The target was a bacterial glutamine cyclotransferase.

Target sequence: MGGLTHNDKSIYKSDGTEKIWLLNPETLVEEEYIQVFTNKGKIIGINEMEWIDGKIFANRYQKDGVAIINPKNGAVIGVIDFSPLKKLVTQHDG

Starting minibinder: QSAARQIRLLIEYFFALAKRVKDPKKLARIIVRSLVRFFEGLPDLSKEDVNELREALEAIMKKFGIDDDEVKKALKRLKKKKAQ

In silico complex, binder last:
């Protein structure tokens, strides 16, 4: 499944891939998309999202943080990293 | 101790970030949902770790006026896993 968020102009939908779709606000048809990426490549599993201060904050299915995404091009511009909490239980196997 | 410290550091980072955003309630909502889902994916959590998470999430939700049934349900699932 995925997530939805919006600003005053656009509706954004994730589908668990690396894409965030831009929907027509009247018809809800997927018209365009951005692809979420870092300098290491595309980031799959985009799930729940919120629109905050002109940016998309998104988590990933079964992953360890919240990405802060530039909605114009999909670049990850920040991360809230939960991975230090994995030391409590088992080694992360990526 | 280590769990409580790491959770506290993450929460302090969240509060610092929340001061810089215009809609900290939306930030709080994505954080509490993301954190509880992350914990559900971790094996072998202790009862103390689950309790520390619960206290932190409830504090955030109270501070920002969030009533999130999905977070509450997820916390119940985590407690059941440890009460076994």
């Amino acid at each position: 499944m995925g997530g939805l968020t919006h600003n005053d102009k656009s509706i954004y939908k994730s589908d668990g891939t690396e894409k965030i779709w831009l929907l027509n606000p009247e018809t809800l048809v997927e018209e365009e998309y951005i692809q979420v990426f870092t300098n290491k490549g595309k980031i799959i599993g985009i799930n729940e999202m919120e629109w905050i201060d002109g940016k998309i904050f998104a988590n990933r299915y079964q992953k360890d943080g919240v990405a802060i995404i530039n909605p114009k091009n999909g670049a990850v511009i920040g991360v809230i990293d939960f991975s230090p909490l994995k030391k409590l239980v088992t080694q992360h196997d990526g | 101790q280590s769990a409580a410290r790491q959770i506290r550091l993450l929460i302090e980072y969240f509060f610092a970030l929340a001061k810089r955003v215009k809609d900290p309630k939306k930030l709080a909502r994505i954080i509490v949902r993301s954190l509880v889902r992350f914990f559900e994916g971790l094996p072998d959590l202790s009862k103390e770790d689950v309790n520390e998470l619960r206290e932190a999430l409830e504090a955030i939700m109270k501070k920002f006026g969030i009533d999130d049934d999905e977070v509450k349900k997820a916390l119940k699932r985590l407690k059941k896993k440890k009460a076994q």

All structures and binding effects here are model predictions, and experiments might show otherwise.

The first mutant of the binder had serine in place of Lys22 and isoleucine in place of Arg33, and it outperformed the starting design in silico. Ser22, in a loop, kept a backbone hydrogen bond to the target's Asp53 and added another, plausibly through its hydroxyl. Ile33 still lay against the target's Glu48 but gave up the salt bridge. This mutant became the parent sequence, the best so far and the basis for further substitutions.

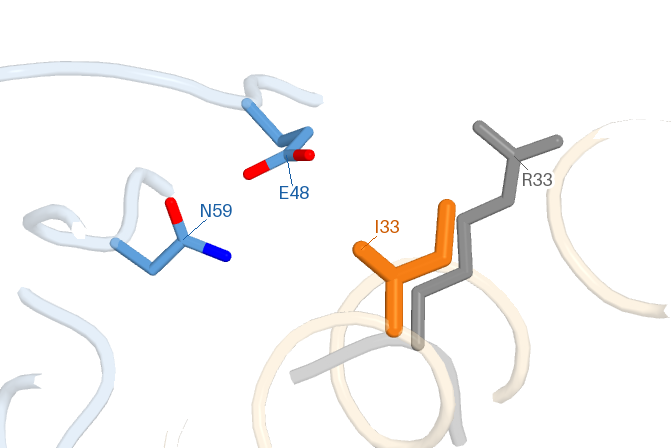
Isoleucine in place of Arg33 near the target's Glu48 and Asn59, with the old side chain gray, the new one orange and target residues blue. Dashes in these pictures mark polar contacts in a single prediction; the discussion ignores those that don't recur across predictions.

Tyrosines in place of Ser22 and Ser34, with lysine in place of Pro43, were predicted to diminish binding sharply. The binder shifted, losing Ser22's extra hydrogen bond, Ser34's bond to the target's Asn59 and Pro43's contact with the target's Val89. The rings may have been too bulky for these polar sites.

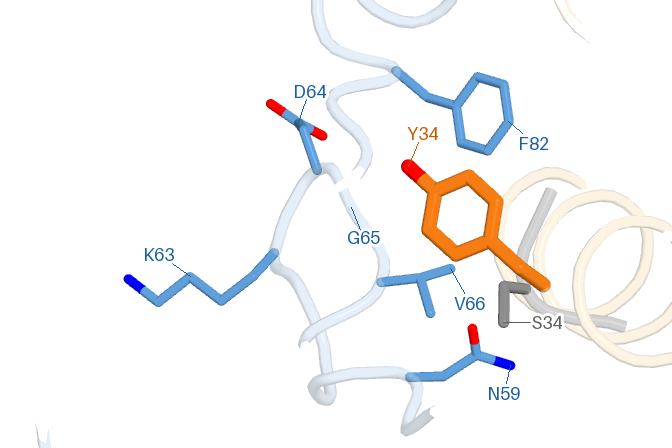
Tyrosine in place of Ser34, with target residues including Asn59 and Phe82.

With tryptophan in place of Ile7, lysine in place of Leu27 and asparagine in place of Asp49, the binder underperformed badly in silico. The model could not place it reliably. Positions 7 and 49 had been peripheral, but Leu27 had rested on the target's Ile52 and Phe57, a hydrophobic patch probably ill suited to a charge.

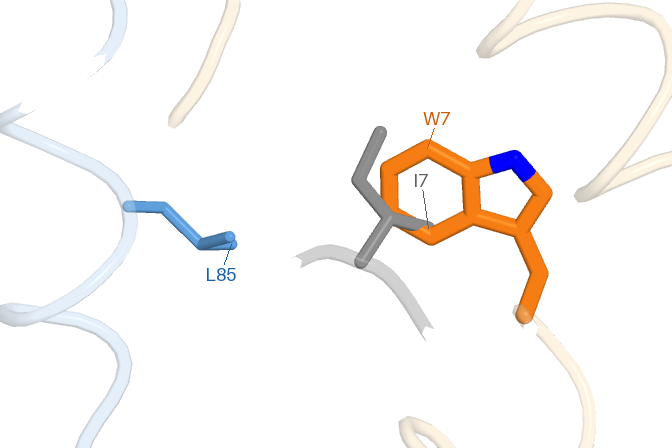
Tryptophan in place of Ile7 near the target's Leu85, overlaid on the parent's pose.

Arginine in place of Tyr13, leucine in place of Val21 and phenylalanine in place of Ile31 were together expected to help. Leu21 still met the target's Ile52, and Phe31, on the second helix, its Ile80 and Phe82; the larger side chains may have filled these hydrophobic sites better. Arg13 lost tyrosine's contact with Ile80 and only grazed the target's Asp81. All three entered the parent sequence.

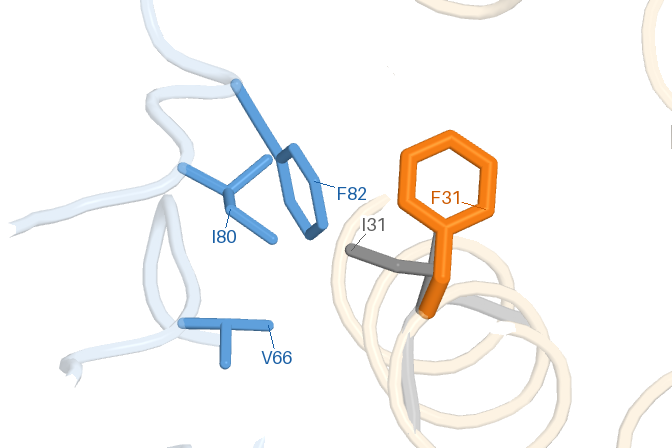
Phenylalanine in place of Ile31, with the target's Val66, Ile80 and Phe82.

A mutant with isoleucine in place of Asp23 and leucines in place of Phe38 and Ser46 was expected to be a much weaker binder. No dependable binding arrangement emerged. Of the original residues, only Phe38 had been well engaged, spanning the target's Lys63, Asp64, Phe82, Leu85 and Lys86, so losing its ring was the likeliest cause.

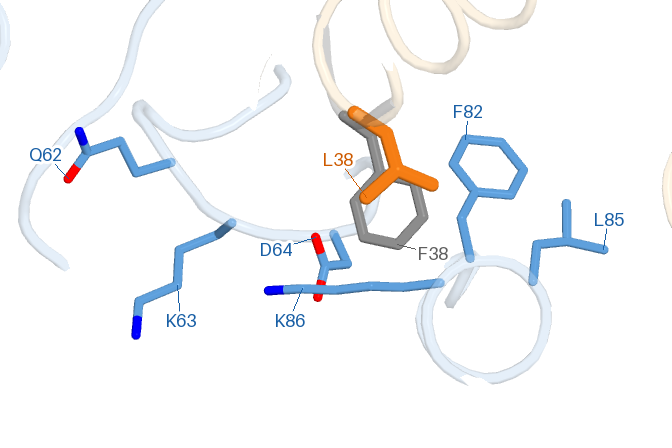
Leucine in place of Phe38, with target residues including Asp64, Phe82 and Leu85.

Valine in place of Gln1, leucine in place of Phe31 and alanine in place of Leu35 were predicted to be very harmful. Positions 31 and 35 both still touched the target's Phe82, although the binder's Leu17 left the target's Ile80. Two smaller side chains may have covered this hydrophobic surface less well.

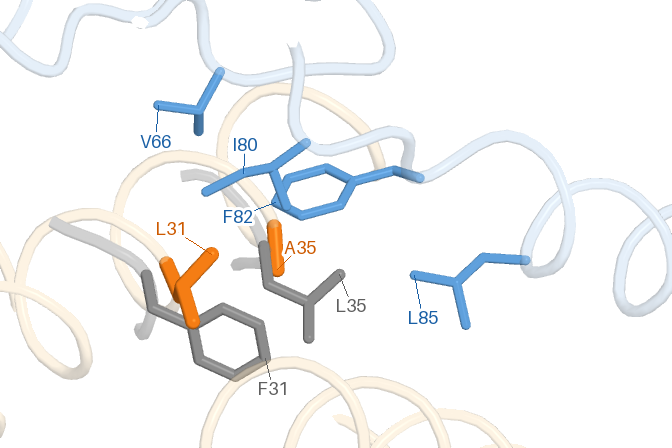
Leucine in place of Phe31 and alanine in place of Leu35, with target residues including Ile80 and Phe82.

Another mutant combined tyrosine in place of Leu21, glutamate in place of Lys26, alanine in place of Ile33 and methionine in place of Leu45. It underperformed greatly in silico. Tyr21 reached more of the target, while Ala33 and Met45 made only faint contact. Glu26 lost lysine's hydrogen bond to the target's Trp51 backbone and sat near its Glu50, suggesting charge repulsion.

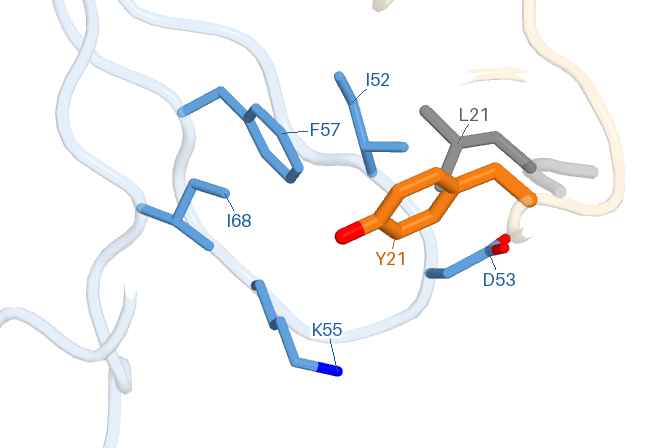
Tyrosine in place of Leu21, with target residues including Ile52, Asp53 and Phe57.

Phenylalanine in place of Leu21 and arginine in place of Phe38 were expected to hurt. Phe21 added contacts with the target's Asp53 and Phe57. Arg38 formed a salt bridge with the target's Asp64 but left its Phe82, Leu85 and Lys86, apparently a poor trade for the ring's packing.

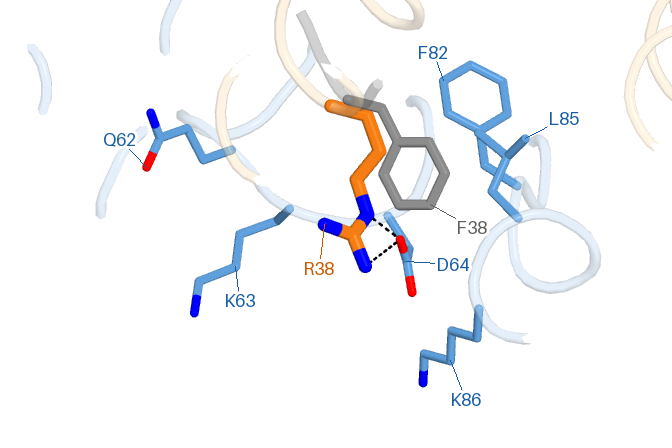
Arginine in place of Phe38, with target residues including Asp64, Phe82 and Leu85.

Methionines in place of Gln6 and Leu35, arginine in place of Ile33 and isoleucine in place of Leu45 were predicted to boost binding. On the first helix, Gln6 had touched only the target's Leu88, whereas nonpolar Met6 also reached its Pro84 and Leu85. Arg33 restored the Glu48 salt bridge, and Met35 and Ile45 kept their predecessors' partners. The binder's Arg13 now met the target's Ile80 and hydrogen bonded to its Val79 backbone. No single substitution could be credited, and all four joined the parent sequence.

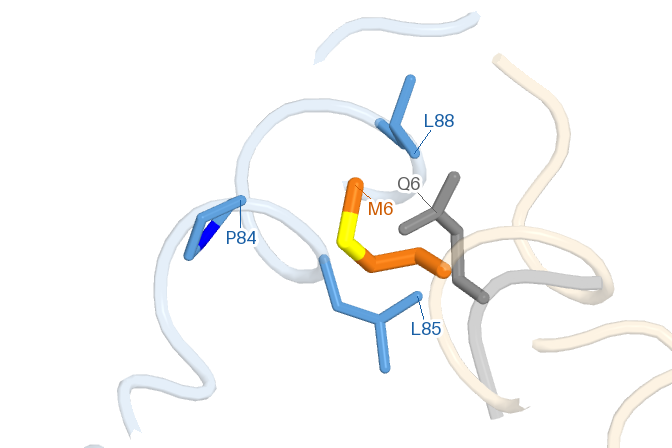
Methionine in place of Gln6, with the target's Pro84, Leu85 and Leu88.

Glutamine in place of Ser22, glutamate in place of Asp23, leucine in place of Phe31 and threonine in place of Phe39 were expected to hurt severely. Gln22 kept only the backbone bond to the target's Asp53, and Glu23 brought a like charge close to it. Leu31 and Thr39 lost the target's Ile80 and Leu85, respectively, perhaps lacking the reach of the rings.

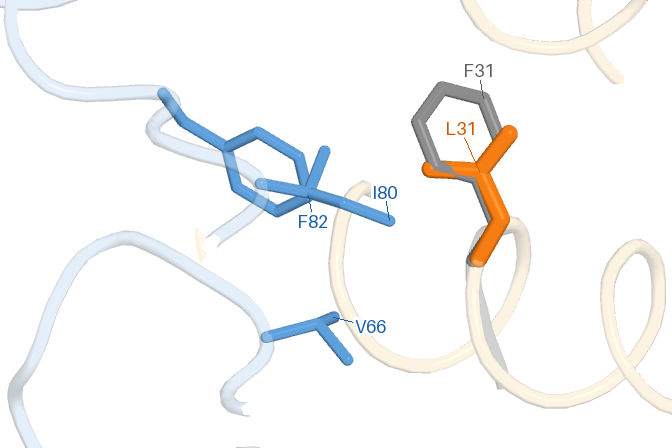
Leucine in place of Phe31, with the target's Val66, Ile80 and Phe82.

A far weaker binder was expected from asparagine in place of Ser2, phenylalanine in place of Leu21 and leucine in place of Ile45. Asn2 gained a hydrogen bond to the target's Leu88 backbone, and Phe21 kept leucine's partners. Leu45 lost the target's Val89, and the binder's Arg13 its hydrogen bond, but these changes did not clearly explain so large a drop.

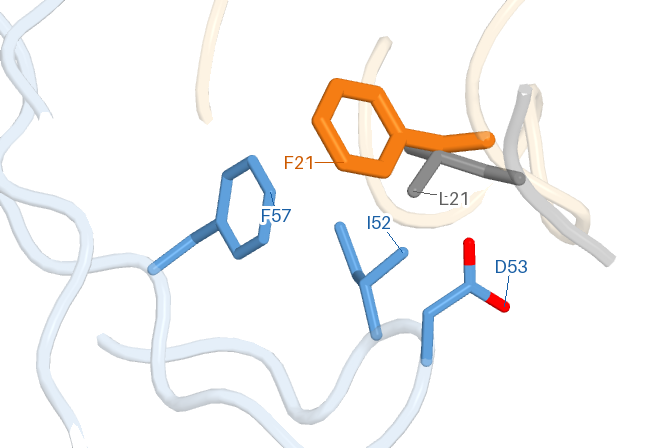
Phenylalanine in place of Leu21, with the target's Ile52, Asp53 and Phe57.

Glycine in place of Leu17 and lysine in place of Leu21 were predicted to diminish binding greatly. The leucines had covered the target's Ile68, Ile80, Ile52 and Phe57, and neither replacement held a lasting contact. Glycine may also have loosened the first helix.

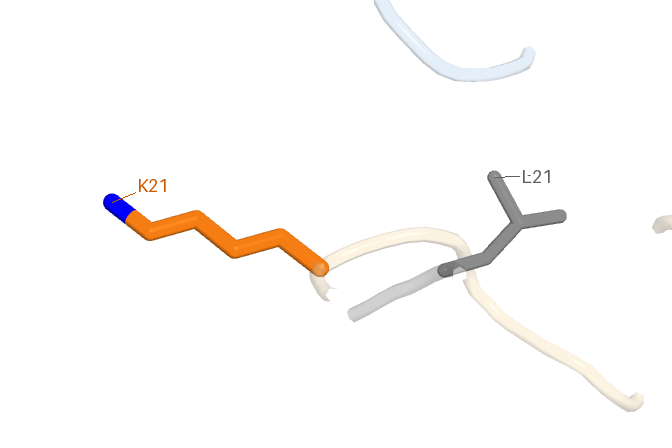
Lysine in place of Leu21, with the parent overlaid on the mutant's pose.

Leucine in place of Ile7, isoleucine in place of Leu10, serine in place of Arg13 and lysine in place of Ser22 underperformed by a wide margin in silico. Leu7 stayed peripheral, and Ile10 added the target's Leu85. More likely culprits were Ser13, which lost the target's Val79 and Ile80, and Lys22, which lacked serine's extra hydrogen bond.

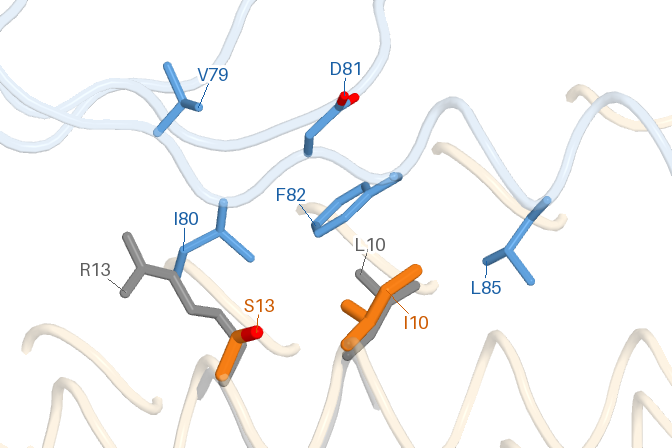
Isoleucine in place of Leu10 and serine in place of Arg13, with target residues including Val79, Ile80 and Phe82.

Valine in place of Leu21, leucine in place of Met35, isoleucine in place of Leu42 and glutamate in place of Lys76 were predicted to be harmful. Shorter Val21 no longer reached the target's Phe57, and position 42 traded the target's Leu85 and Lys86 for Val89, either of which might have mattered. Leu35 kept methionine's partner, and position 76 remained unengaged.

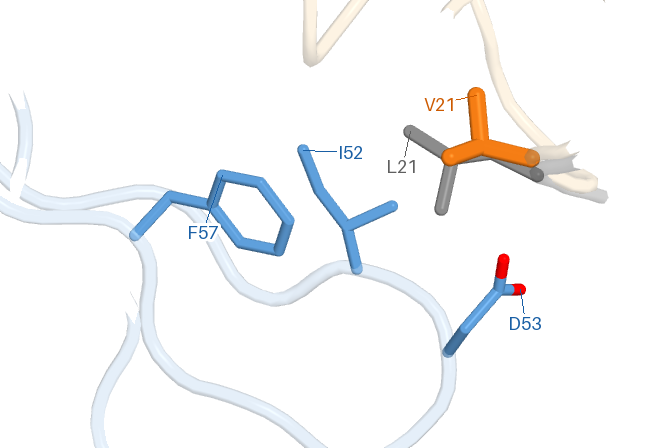
Valine in place of Leu21, with the target's Ile52, Asp53 and Phe57.

Phenylalanine in place of Met6, isoleucine in place of Leu10 and valine in place of Arg37 were predicted to be harmless but no improvement, so the parent sequence stayed. Phe6 matched methionine's contacts, and Ile10 again added the target's Leu85. Val37 gave up a salt bridge to the target's Glu48, which was perhaps dispensable or offset by the packing.

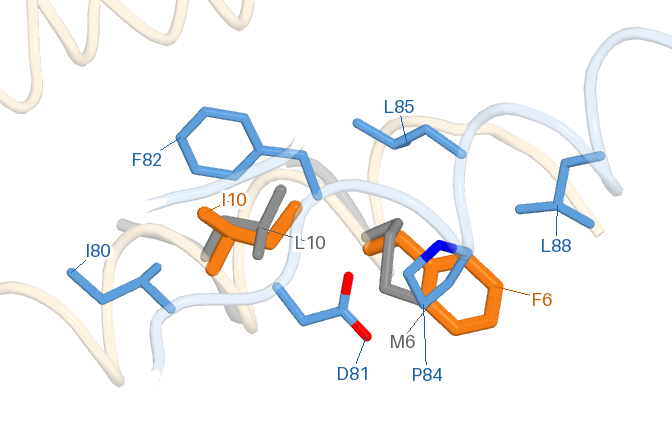
Phenylalanine in place of Met6 and isoleucine in place of Leu10, with target residues including Phe82, Leu85 and Leu88.

With leucine in place of Arg13, asparagine in place of Ser22 and tyrosine in place of Asp44, binding was predicted to diminish steeply. Leu13 could not hydrogen bond through its side chain and only brushed the target's Ile80. Asn22 lacked serine's extra bond to the target's Asp53, while position 44 stayed marginal.

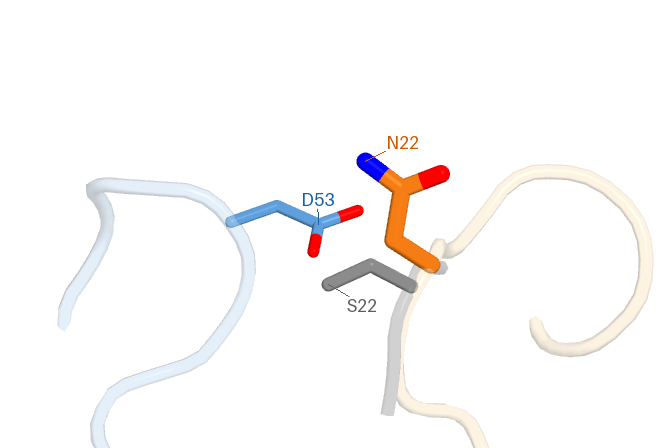
Asparagine in place of Ser22, with the target's Asp53.

Lysine in place of Leu27, tyrosines in place of Met35 and Pro43, and phenylalanine in place of Ile45 were expected to hurt badly. As with the earlier Lys27 mutant, the model found no trustworthy placement. Besides that charge, the new rings may have crowded the target's Phe82 and Val89, where the old side chains had rested.

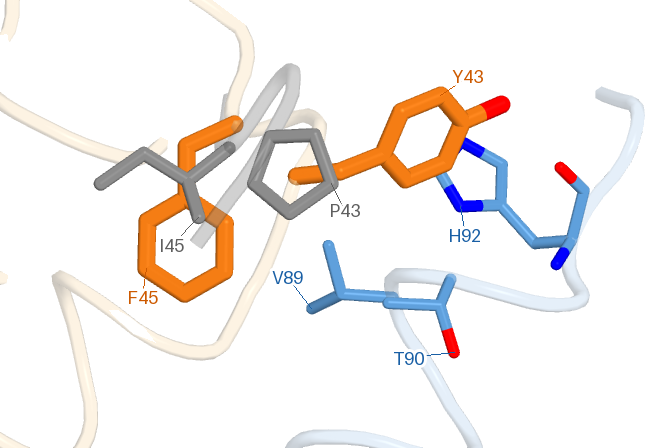
Tyrosine in place of Pro43 and phenylalanine in place of Ile45 near the target's Val89, Thr90 and His92, overlaid on the parent's pose.

The best design was the parent sequence carrying Met6, Arg13, Leu21, Ser22, Phe31, Met35 and Ile45, with Arg33 restored. It far outperformed the starting design in silico, and its interface was modelled with confidence.

Best design: QSAARMIRLLIERFFALAKRLSDPKKLARIFVRSMVRFFEGLPDISKEDVNELREALEAIMKKFGIDDDEVKKALKRLKKKKAQ

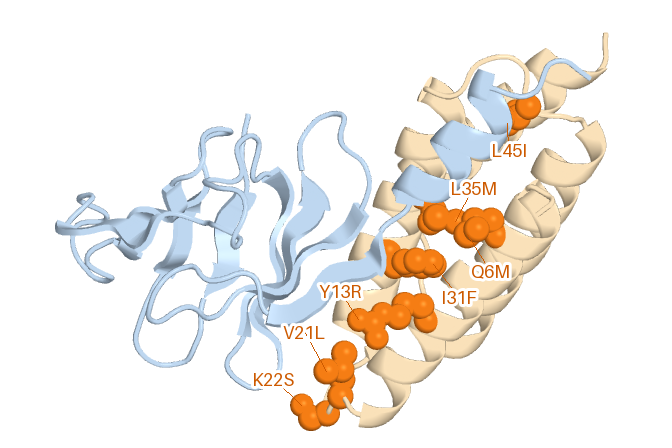
The whole final complex, with the target pale blue, the binder pale orange and side chains that differ from the start as orange spheres.

Although substitutions were never tested singly, the predictions favored broad hydrophobic coverage. That meant binder phenylalanines at 31, 38 and 39 and nonpolar side chains at 6, 10 and 35 over the target's Ile80, Phe82, Leu85 and Leu88. Binder leucines at 17, 21 and 27 suited the target's Ile52, Phe57 and Ile68, and Pro43 and Ile45 suited its Val89.

Among the binder's polar residues, the predictions favored Ser22 for the target's Asp53, Ser34 for its Asn59, Arg13 for its Val79 backbone and a positive charge at 26 near its Glu50. Individual salt bridges to the target's Glu48 seemed less important. They disfavored lysine at binder positions 21 or 27, acidic side chains beside the target's acids, shrinking the binder's interface phenylalanines, and bulky rings at positions 21, 22 or 34.